Interviewer: The target is a nucleotidyltransferase family protein from the Parcubacteria group, with this sequence: MSDSQLVNTFVEITEKLNKESIRPIVYGSLGLYLALNSKNDVNDIDFIINKPEDFLTCKEVLLKNGFRTDPDHERELIRSDVYVSFIDKKDIETLIGEPLKLEPASLKNANFFNISPDQHLKIYEIGLQGKLRKEKKEQDDLKRIKEIEDYLN

The starting design is an 82-residue minibinder: MSKEELEEALEEAFKKHGFPVVITRTKDGLRLIDLDTGVRYYIDFDKVKRFEIEFISDKKELIVRIFYIDGDVQIISMKREQ

Here is the predicted structure of the unmutated complex.
Amino acid sequence: MSDSQLVNTFVEITEKLNKESIRPIVYGSLGLYLALNSKNDVNDIDFIINKPEDFLTCKEVLLKNGFRTDPDHERELIRSDVYVSFIDKKDIETLIGEPLKLEPASLKNANFFNISPDQHLKIYEIGLQGKLRKEKKEQDDLKRIKEIEDYLN
Amino acid sequence: MSKEELEEALEEAFKKHGFPVVITRTKDGLRLIDLDTGVRYYIDFDKVKRFEIEFISDKKELIVRIFYIDGDVQIISMKREQ
């Protein structure tokens, strides 16, 4: 899927979440792309759920808009080739060892939060530490790390 | 003037004229990402004195002028259209 198609889907679902009084938190490769224009070659939208009860509302919005559940992954939904995943804020904060640093952001009519670039960096670094290396994925993560480090410096 | 005033003015201009720019409020100011060109712009809000935003319709060009307290001027020019 092209970057503009993924971004259009992100804007579409984020606007609908905003109508339900949810301002989603984005992370992962799309989040990094929206923060720093880092190249994105995946079809994933990764959200962090601020309050546990918001997941059911997010899921309902996605189901009404053509997404389907993935029977093997309770917290993932799929529309065409776009995957949307949800992780609880508590789980991400446990992973990185600190509270989230949220950056309010907007694109067109969509209002969201991104996480700070230093927390994007932490997540990628943790992912590398825990892996047996798959060459392609490791190289992509290293490029993203380098890009974030250049921004921070 | 306030950081929120500049941020709101930019949001309205980008939305009104169809510019796919991500506006992020950072610790030190605003980060703008033009998704069409990939260009990043940074506005150090604590040093901004005033600003002007102008859309030139026949060129489909949005011009943002940021006037800093020290007398520096930052000009951001964004052009839509093929």

How does it sit?

Designer: Its first strand pairs with a target strand, the backbones of binder I23 and R25 hydrogen bonding to target S106 and P104. Its second and third strands and a loop meet the target's helical stretch from Y33 to L36 and nearby Y151. These structures, and every verdict on a change, come from computation rather than measurement.

Interviewer: The first step is T24Q, in the binder's first strand. What happens?

Designer: Predicted affinity falls sharply. The threonine rests against target E103 and A105, while the glutamine variant cannot be placed reliably. A short, branched side chain may suit this spot better than a long one.

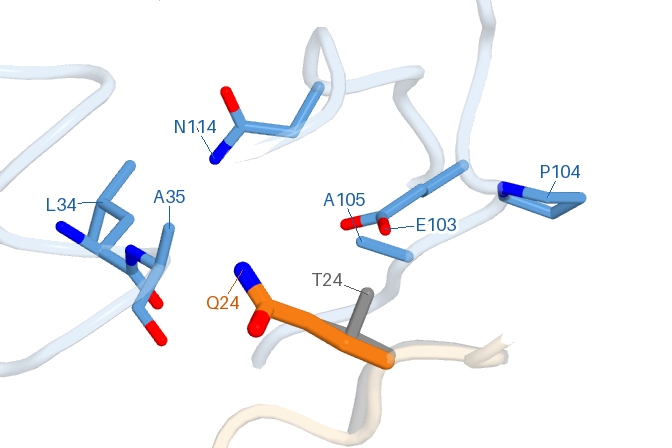
T24Q overlaid on the earlier pose near target E103 and A105, with the old side chain gray, the new one orange and target residues blue. The close-ups each come from a single predicted structure, whose polar contacts are dashed; the text goes by what most predictions agree on, which may be fewer bonds.

Interviewer: And R25Q, next door?

Designer: Predicted binding is much weaker. The arginine lies against target P104 and bonds to it backbone to backbone. Glutamine could do the same, so the contacts don't explain why the placement becomes uncertain.

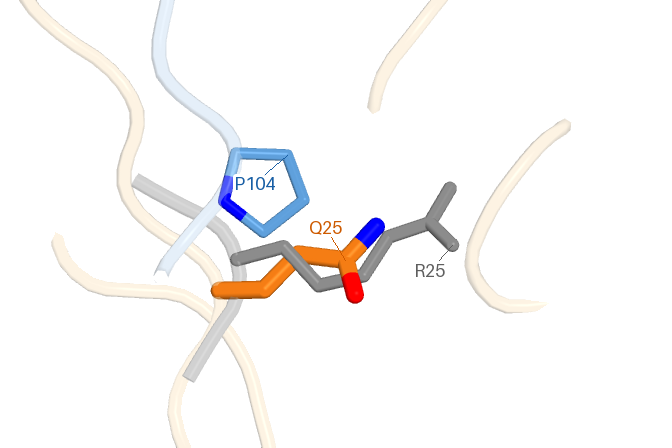
R25Q overlaid on the earlier pose beside target P104.

Interviewer: What about V22I, R31L, R40Y and Y42V, across three strands?

Designer: The combination is predicted to be strongly deleterious, and no trustworthy complex emerges. Originally, binder V22 touches target L107, R40 touches L36 and Y42 touches Y151. Binder R31 forms a salt bridge with target E103 and hydrogen bonds to Y151 and the A35 backbone. Leucine's side chain can make none of those bonds, though no change is isolated here.

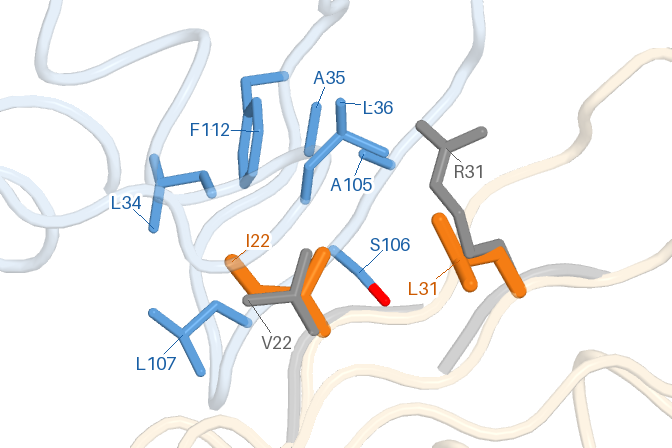
R31L and V22I overlaid on the earlier pose near target A35, L36 and L107.

Interviewer: Suppose K15R in the first helix joins T24I, R25P and I33V in the strands.

Designer: Predicted affinity decreases steeply. Contacts from binder K15 to target N109 and from binder I33 to target A35, L36 and N37 are in doubt, along with the whole arrangement. Proline lacks the backbone hydrogen used in strand pairing, which makes R25P one suspect.

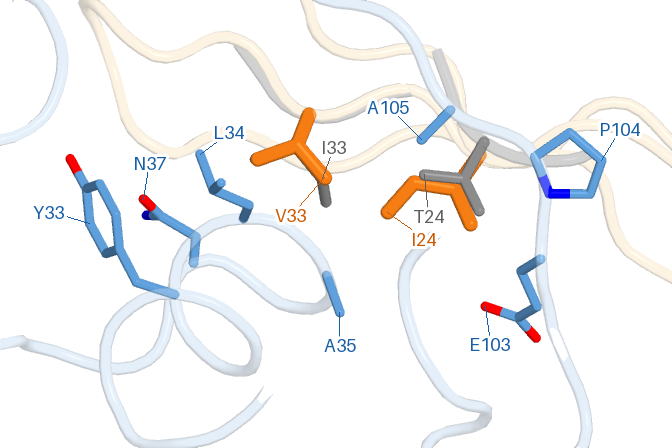
I33V and T24I overlaid on the earlier pose near target A35, N37, E103 and A105.

Interviewer: How does L35Q fare, in a binder loop?

Designer: It is predicted to impair binding severely. Leucine nestles against target Y33 and L107, and with glutamine the binder finds no dependable position. A polar amide is probably a poor partner for that hydrophobic patch.

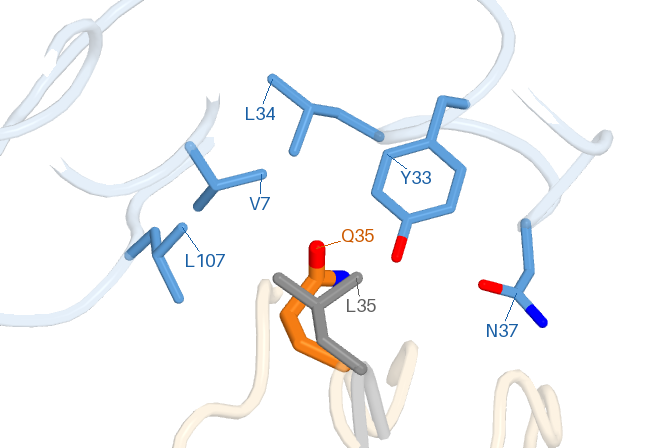
L35Q overlaid on the earlier pose near target Y33 and L107.

Interviewer: Take V21W, V22T, T24R and R25Y, all along the first strand.

Designer: Predicted binding is far weaker. Binder V21 only grazes target S106 and L107, but the others sit directly on the target strand, and the variant's docking is unresolved. Added bulk, or polarity beside target L107, might be responsible.

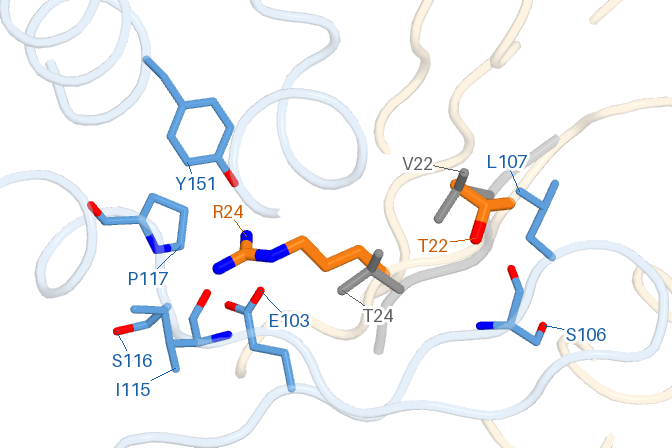
T24R and V22T overlaid on the earlier pose near target E103, S106 and L107.

Interviewer: What does R40S do in the third strand?

Designer: Predicted affinity falls a long way. Arginine's long stem leans on target L36, which serine may be too short to reach. The prediction offers no credible arrangement in which to check that.

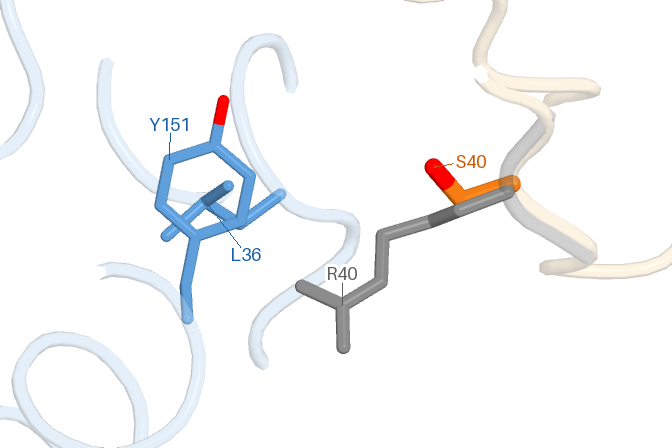
R40S overlaid on the earlier pose near target L36 and Y151.

Interviewer: And T26A, in the loop after the first strand?

Designer: This is predicted to be highly deleterious. Threonine just brushes target E103, and alanine keeps no consistent contact. So small a loss does not account for so large an effect.

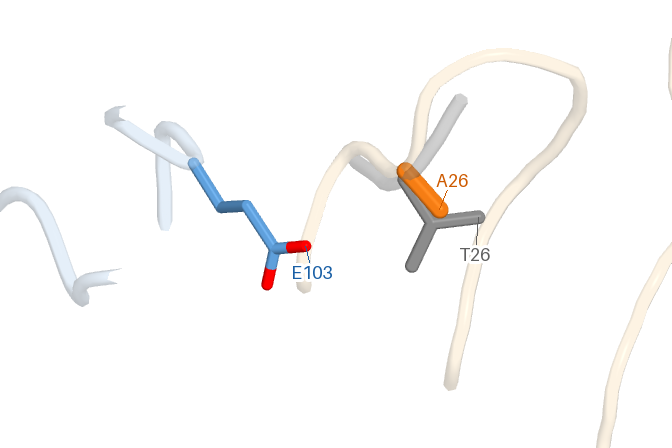
T26A beside target E103.

Interviewer: Back at binder position 40, what about R40W?

Designer: Predicted affinity decreases greatly. The arginine's contact with target L36 gives way to an unsettled complex. Tryptophan is large and hydrophobic, so those properties alone seem insufficient; flexibility or positive charge may matter.

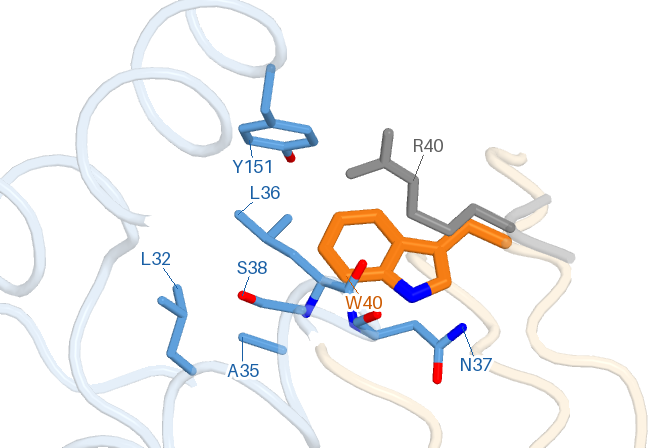
R40W overlaid on the earlier pose near target L36, N37 and Y151.

Interviewer: R31K keeps the charge in the second strand. How does that go?

Designer: Predicted binding is weaker. Lysine still hydrogen bonds to target Y151 and the A35 backbone, but loses the E103 salt bridge and the L36 contact. Elsewhere, binder E11 meets target S106, binder K15 bonds to target N109, and binder R40 trades packing on target L36 for a bond to its backbone. Arginine's broad, forked tip seems better at reaching several partners at once.

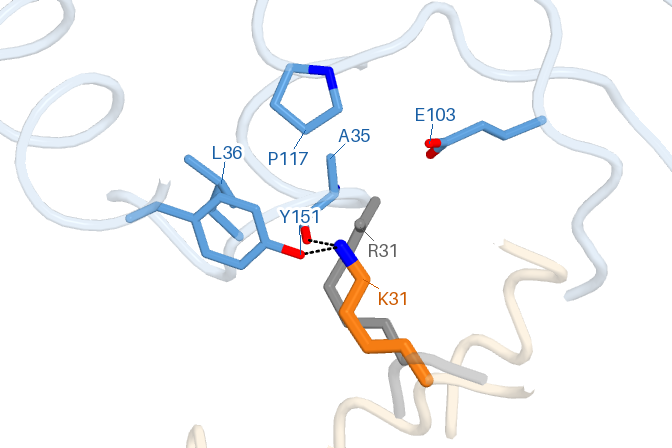
R31K among target A35, L36, E103 and Y151.

Interviewer: What comes of I23T, in the first strand?

Designer: Predicted affinity rises substantially, and this becomes the working design. Both residues make the same backbone hydrogen bond with target S106, so their contacts leave the gain unexplained. Threonine keeps the branched shape that suits strands while being smaller and more polar.

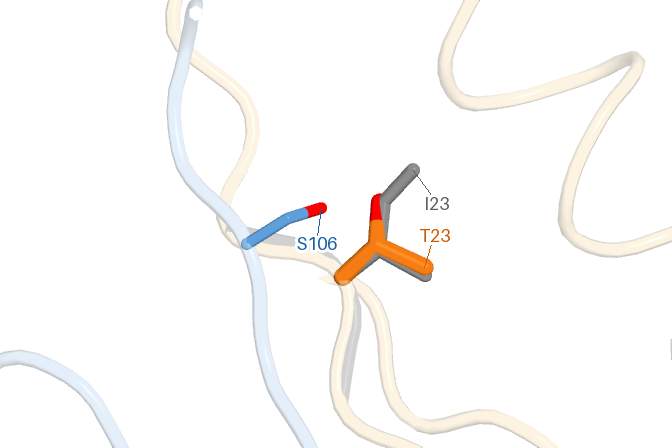
I23T beside target S106.

Interviewer: With T23 in place, what about F55Y in the fourth strand?

Designer: It is predicted to be essentially neutral. Neither ring has lasting contact with the target, so the added hydroxyl apparently has little to offer. The working design keeps F55.

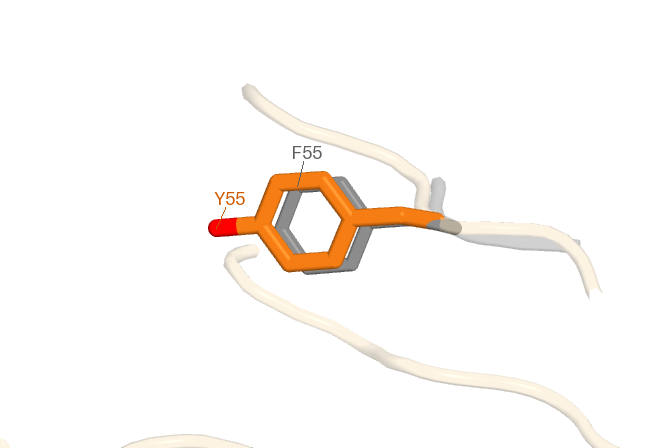
F55Y, with no target residue near enough to show.

Interviewer: Consider T24E, I33Y, L35V and R40M together.

Designer: Predicted affinity falls heavily. All the original residues lie against the target, and the variant has no reliable fit. Glutamate would put a negative charge near target E103, and valine would shorten the reach toward target Y33 and L107, but their effects cannot be separated from the rest.

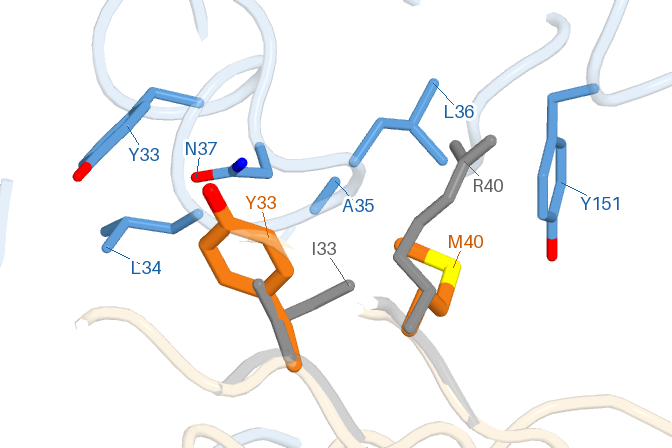
I33Y and R40M overlaid on the earlier pose near target A35, L36 and N37.

Interviewer: And E11Q and K15F in the helix, with V22G and R31K?

Designer: The set is predicted to impair binding greatly, leaving the binder's position uncertain. In the working design, E11 hydrogen bonds to target S106, K15 skims K108 and N109, and V22 covers L34 and L107. Glycine removes that hydrophobic cover, and R31K is already unfavorable alone in the starting design, so both may contribute.

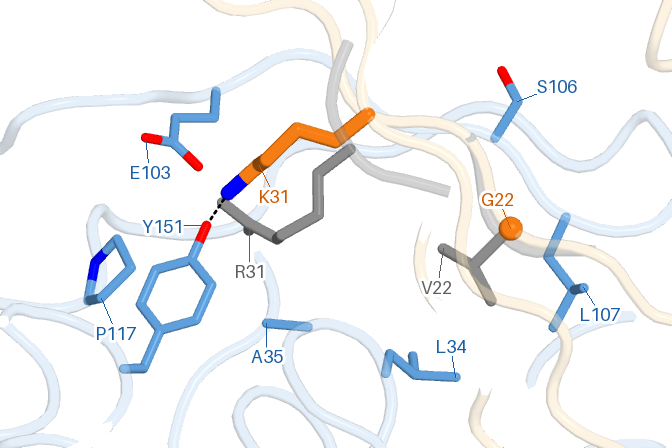
R31K and V22G near target L34, E103, L107 and Y151.

Interviewer: What follows from T24S, R31V, I33N and L35N?

Designer: Predicted binding is much weaker, with no convincing complex. Valine cannot replace binder R31's polar bonds, and the asparagines put amides where hydrophobic side chains meet target L36 and L107. Either could matter, as could the methyl group lost from binder T24.

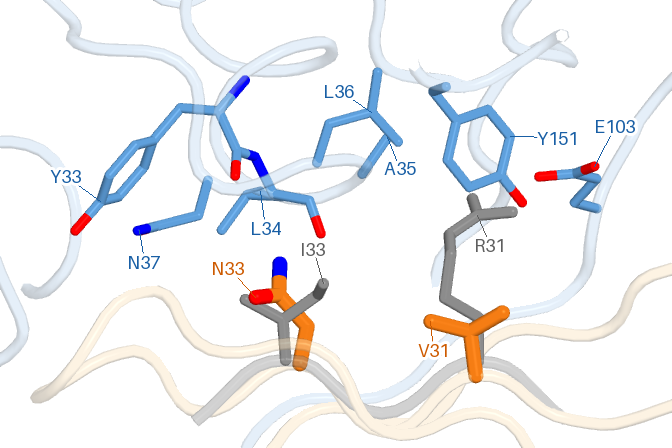
R31V and I33N overlaid on the earlier pose near target L36, E103 and Y151.

Interviewer: How about E11A, K15R, R25T and R40Y?

Designer: Predicted affinity decreases markedly. Alanine gives up the side chain that bonds to target S106, and tyrosine replaces the arginine on target L36. The latter echoes R40W, but with several changes and no secure placement, the cause stays open.

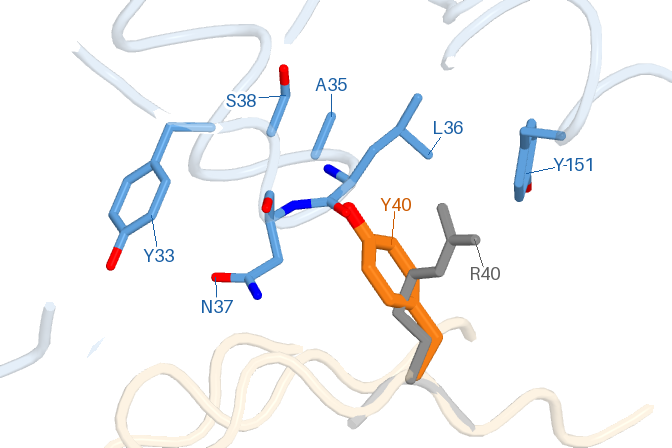
R40Y overlaid on the earlier pose near target L36, N37 and Y151.

Interviewer: Now E11M and K15V in the helix, with R25Q and I33V in the strands?

Designer: Predicted affinity increases, and all four enter the working design. Binder M11 lies against target S106 in place of a hydrogen bond, and V15 settles onto target K108, which lysine hardly reached. Binder Q25 preserves the contacts with target P104. Binder V33 keeps target L36 and N37 but leaves A35, while binder R31 regains contact with L36.

Closer nonpolar packing from the helix may help, though no single change earns the credit. R25Q is strongly unfavorable alone in the starting design, so its effect evidently depends on its surroundings.

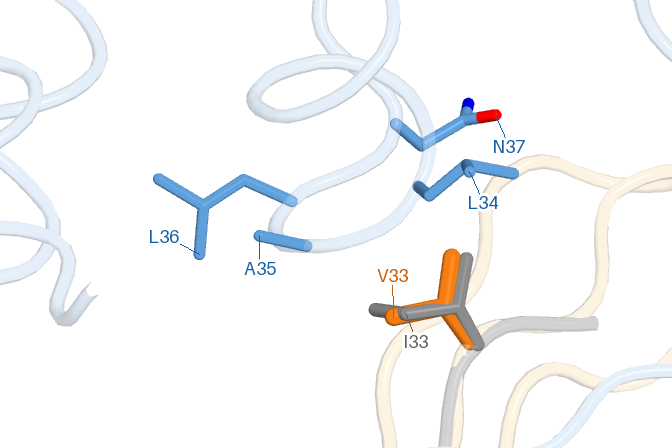
I33V near target A35, L36 and N37.

Interviewer: From there, what do M11S, V15G, L35Y and Y42W do?

Designer: Predicted binding is far weaker. Binder S11 and E7 hydrogen bond to target S106, and binder Y35 bonds to the backbone of target Y33 and L34, also touching N37. But Y35 leaves target L107, binder G15 scarcely reaches target K108, and binder W42 has no steady hold on target Y151. The new hydrogen bonds apparently do not repay the lost packing.

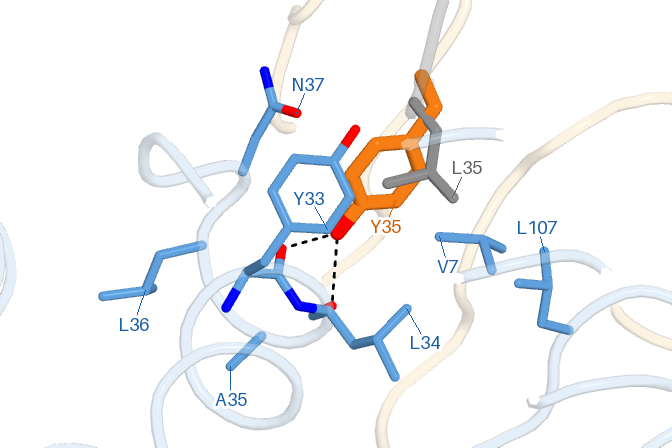
L35Y near target Y33, L34, N37 and L107.

Interviewer: And reversing a charge, with R40E?

Designer: That is predicted to be deleterious. In this working design, arginine both touches target L36 and hydrogen bonds to its backbone. Glutamate keeps the touch but cannot donate that bond, and binder R31 and V33 also lose L36. Arginine may help hold this cluster together, so it stays.

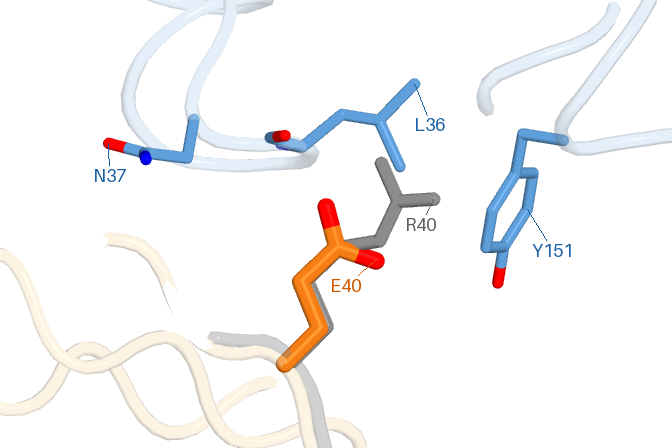
R40E near target L36, N37 and Y151.

Interviewer: Which design comes out best overall?

Designer: The one carrying E11M, K15V, I23T, R25Q and I33V. Its predicted binding is far stronger than the start's, and its interface is modelled with confidence. Its sequence is: MSKEELEEALMEAFVKHGFPVVTTQTKDGLRLVDLDTGVRYYIDFDKVKRFEIEFISDKKELIVRIFYIDGDVQIISMKREQ

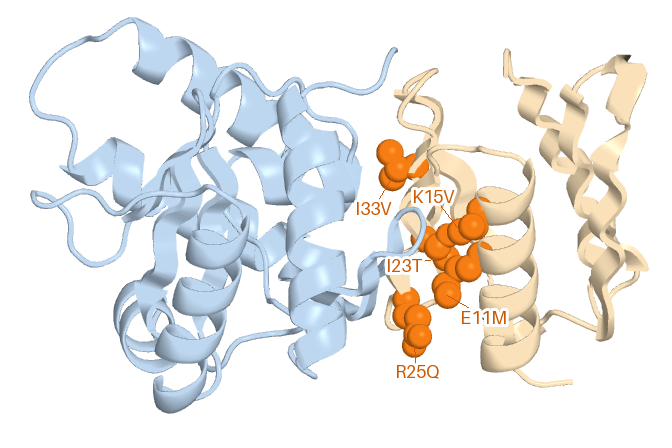
The final complex, with the target pale blue, the binder pale orange and side chains that differ from the start as orange spheres.

Interviewer: So what does this target want from a binder?

Designer: The predictions favor a strand paired with target P104 and S106, with threonine at binder positions 23, 24 and 26. T23 brings the clearest single gain. They favor arginine at binder 31, linking target A35, E103 and Y151, and at binder 40, against target L36. Hydrophobic L35 suits target Y33 and L107.

With less certainty, since they change only in groups, they favor binder V22 on target L34 and L107, binder V33 on L36 and N37, and binder Y42 on Y151, plus nonpolar M11 and V15 on target S106 and K108.

They argue against replacing either of those arginines, lengthening binder 24, making binder 35 polar, or trading snug packing for extra hydrogen bonds. Glutamine at binder 25 is favored only in the company of the other retained changes.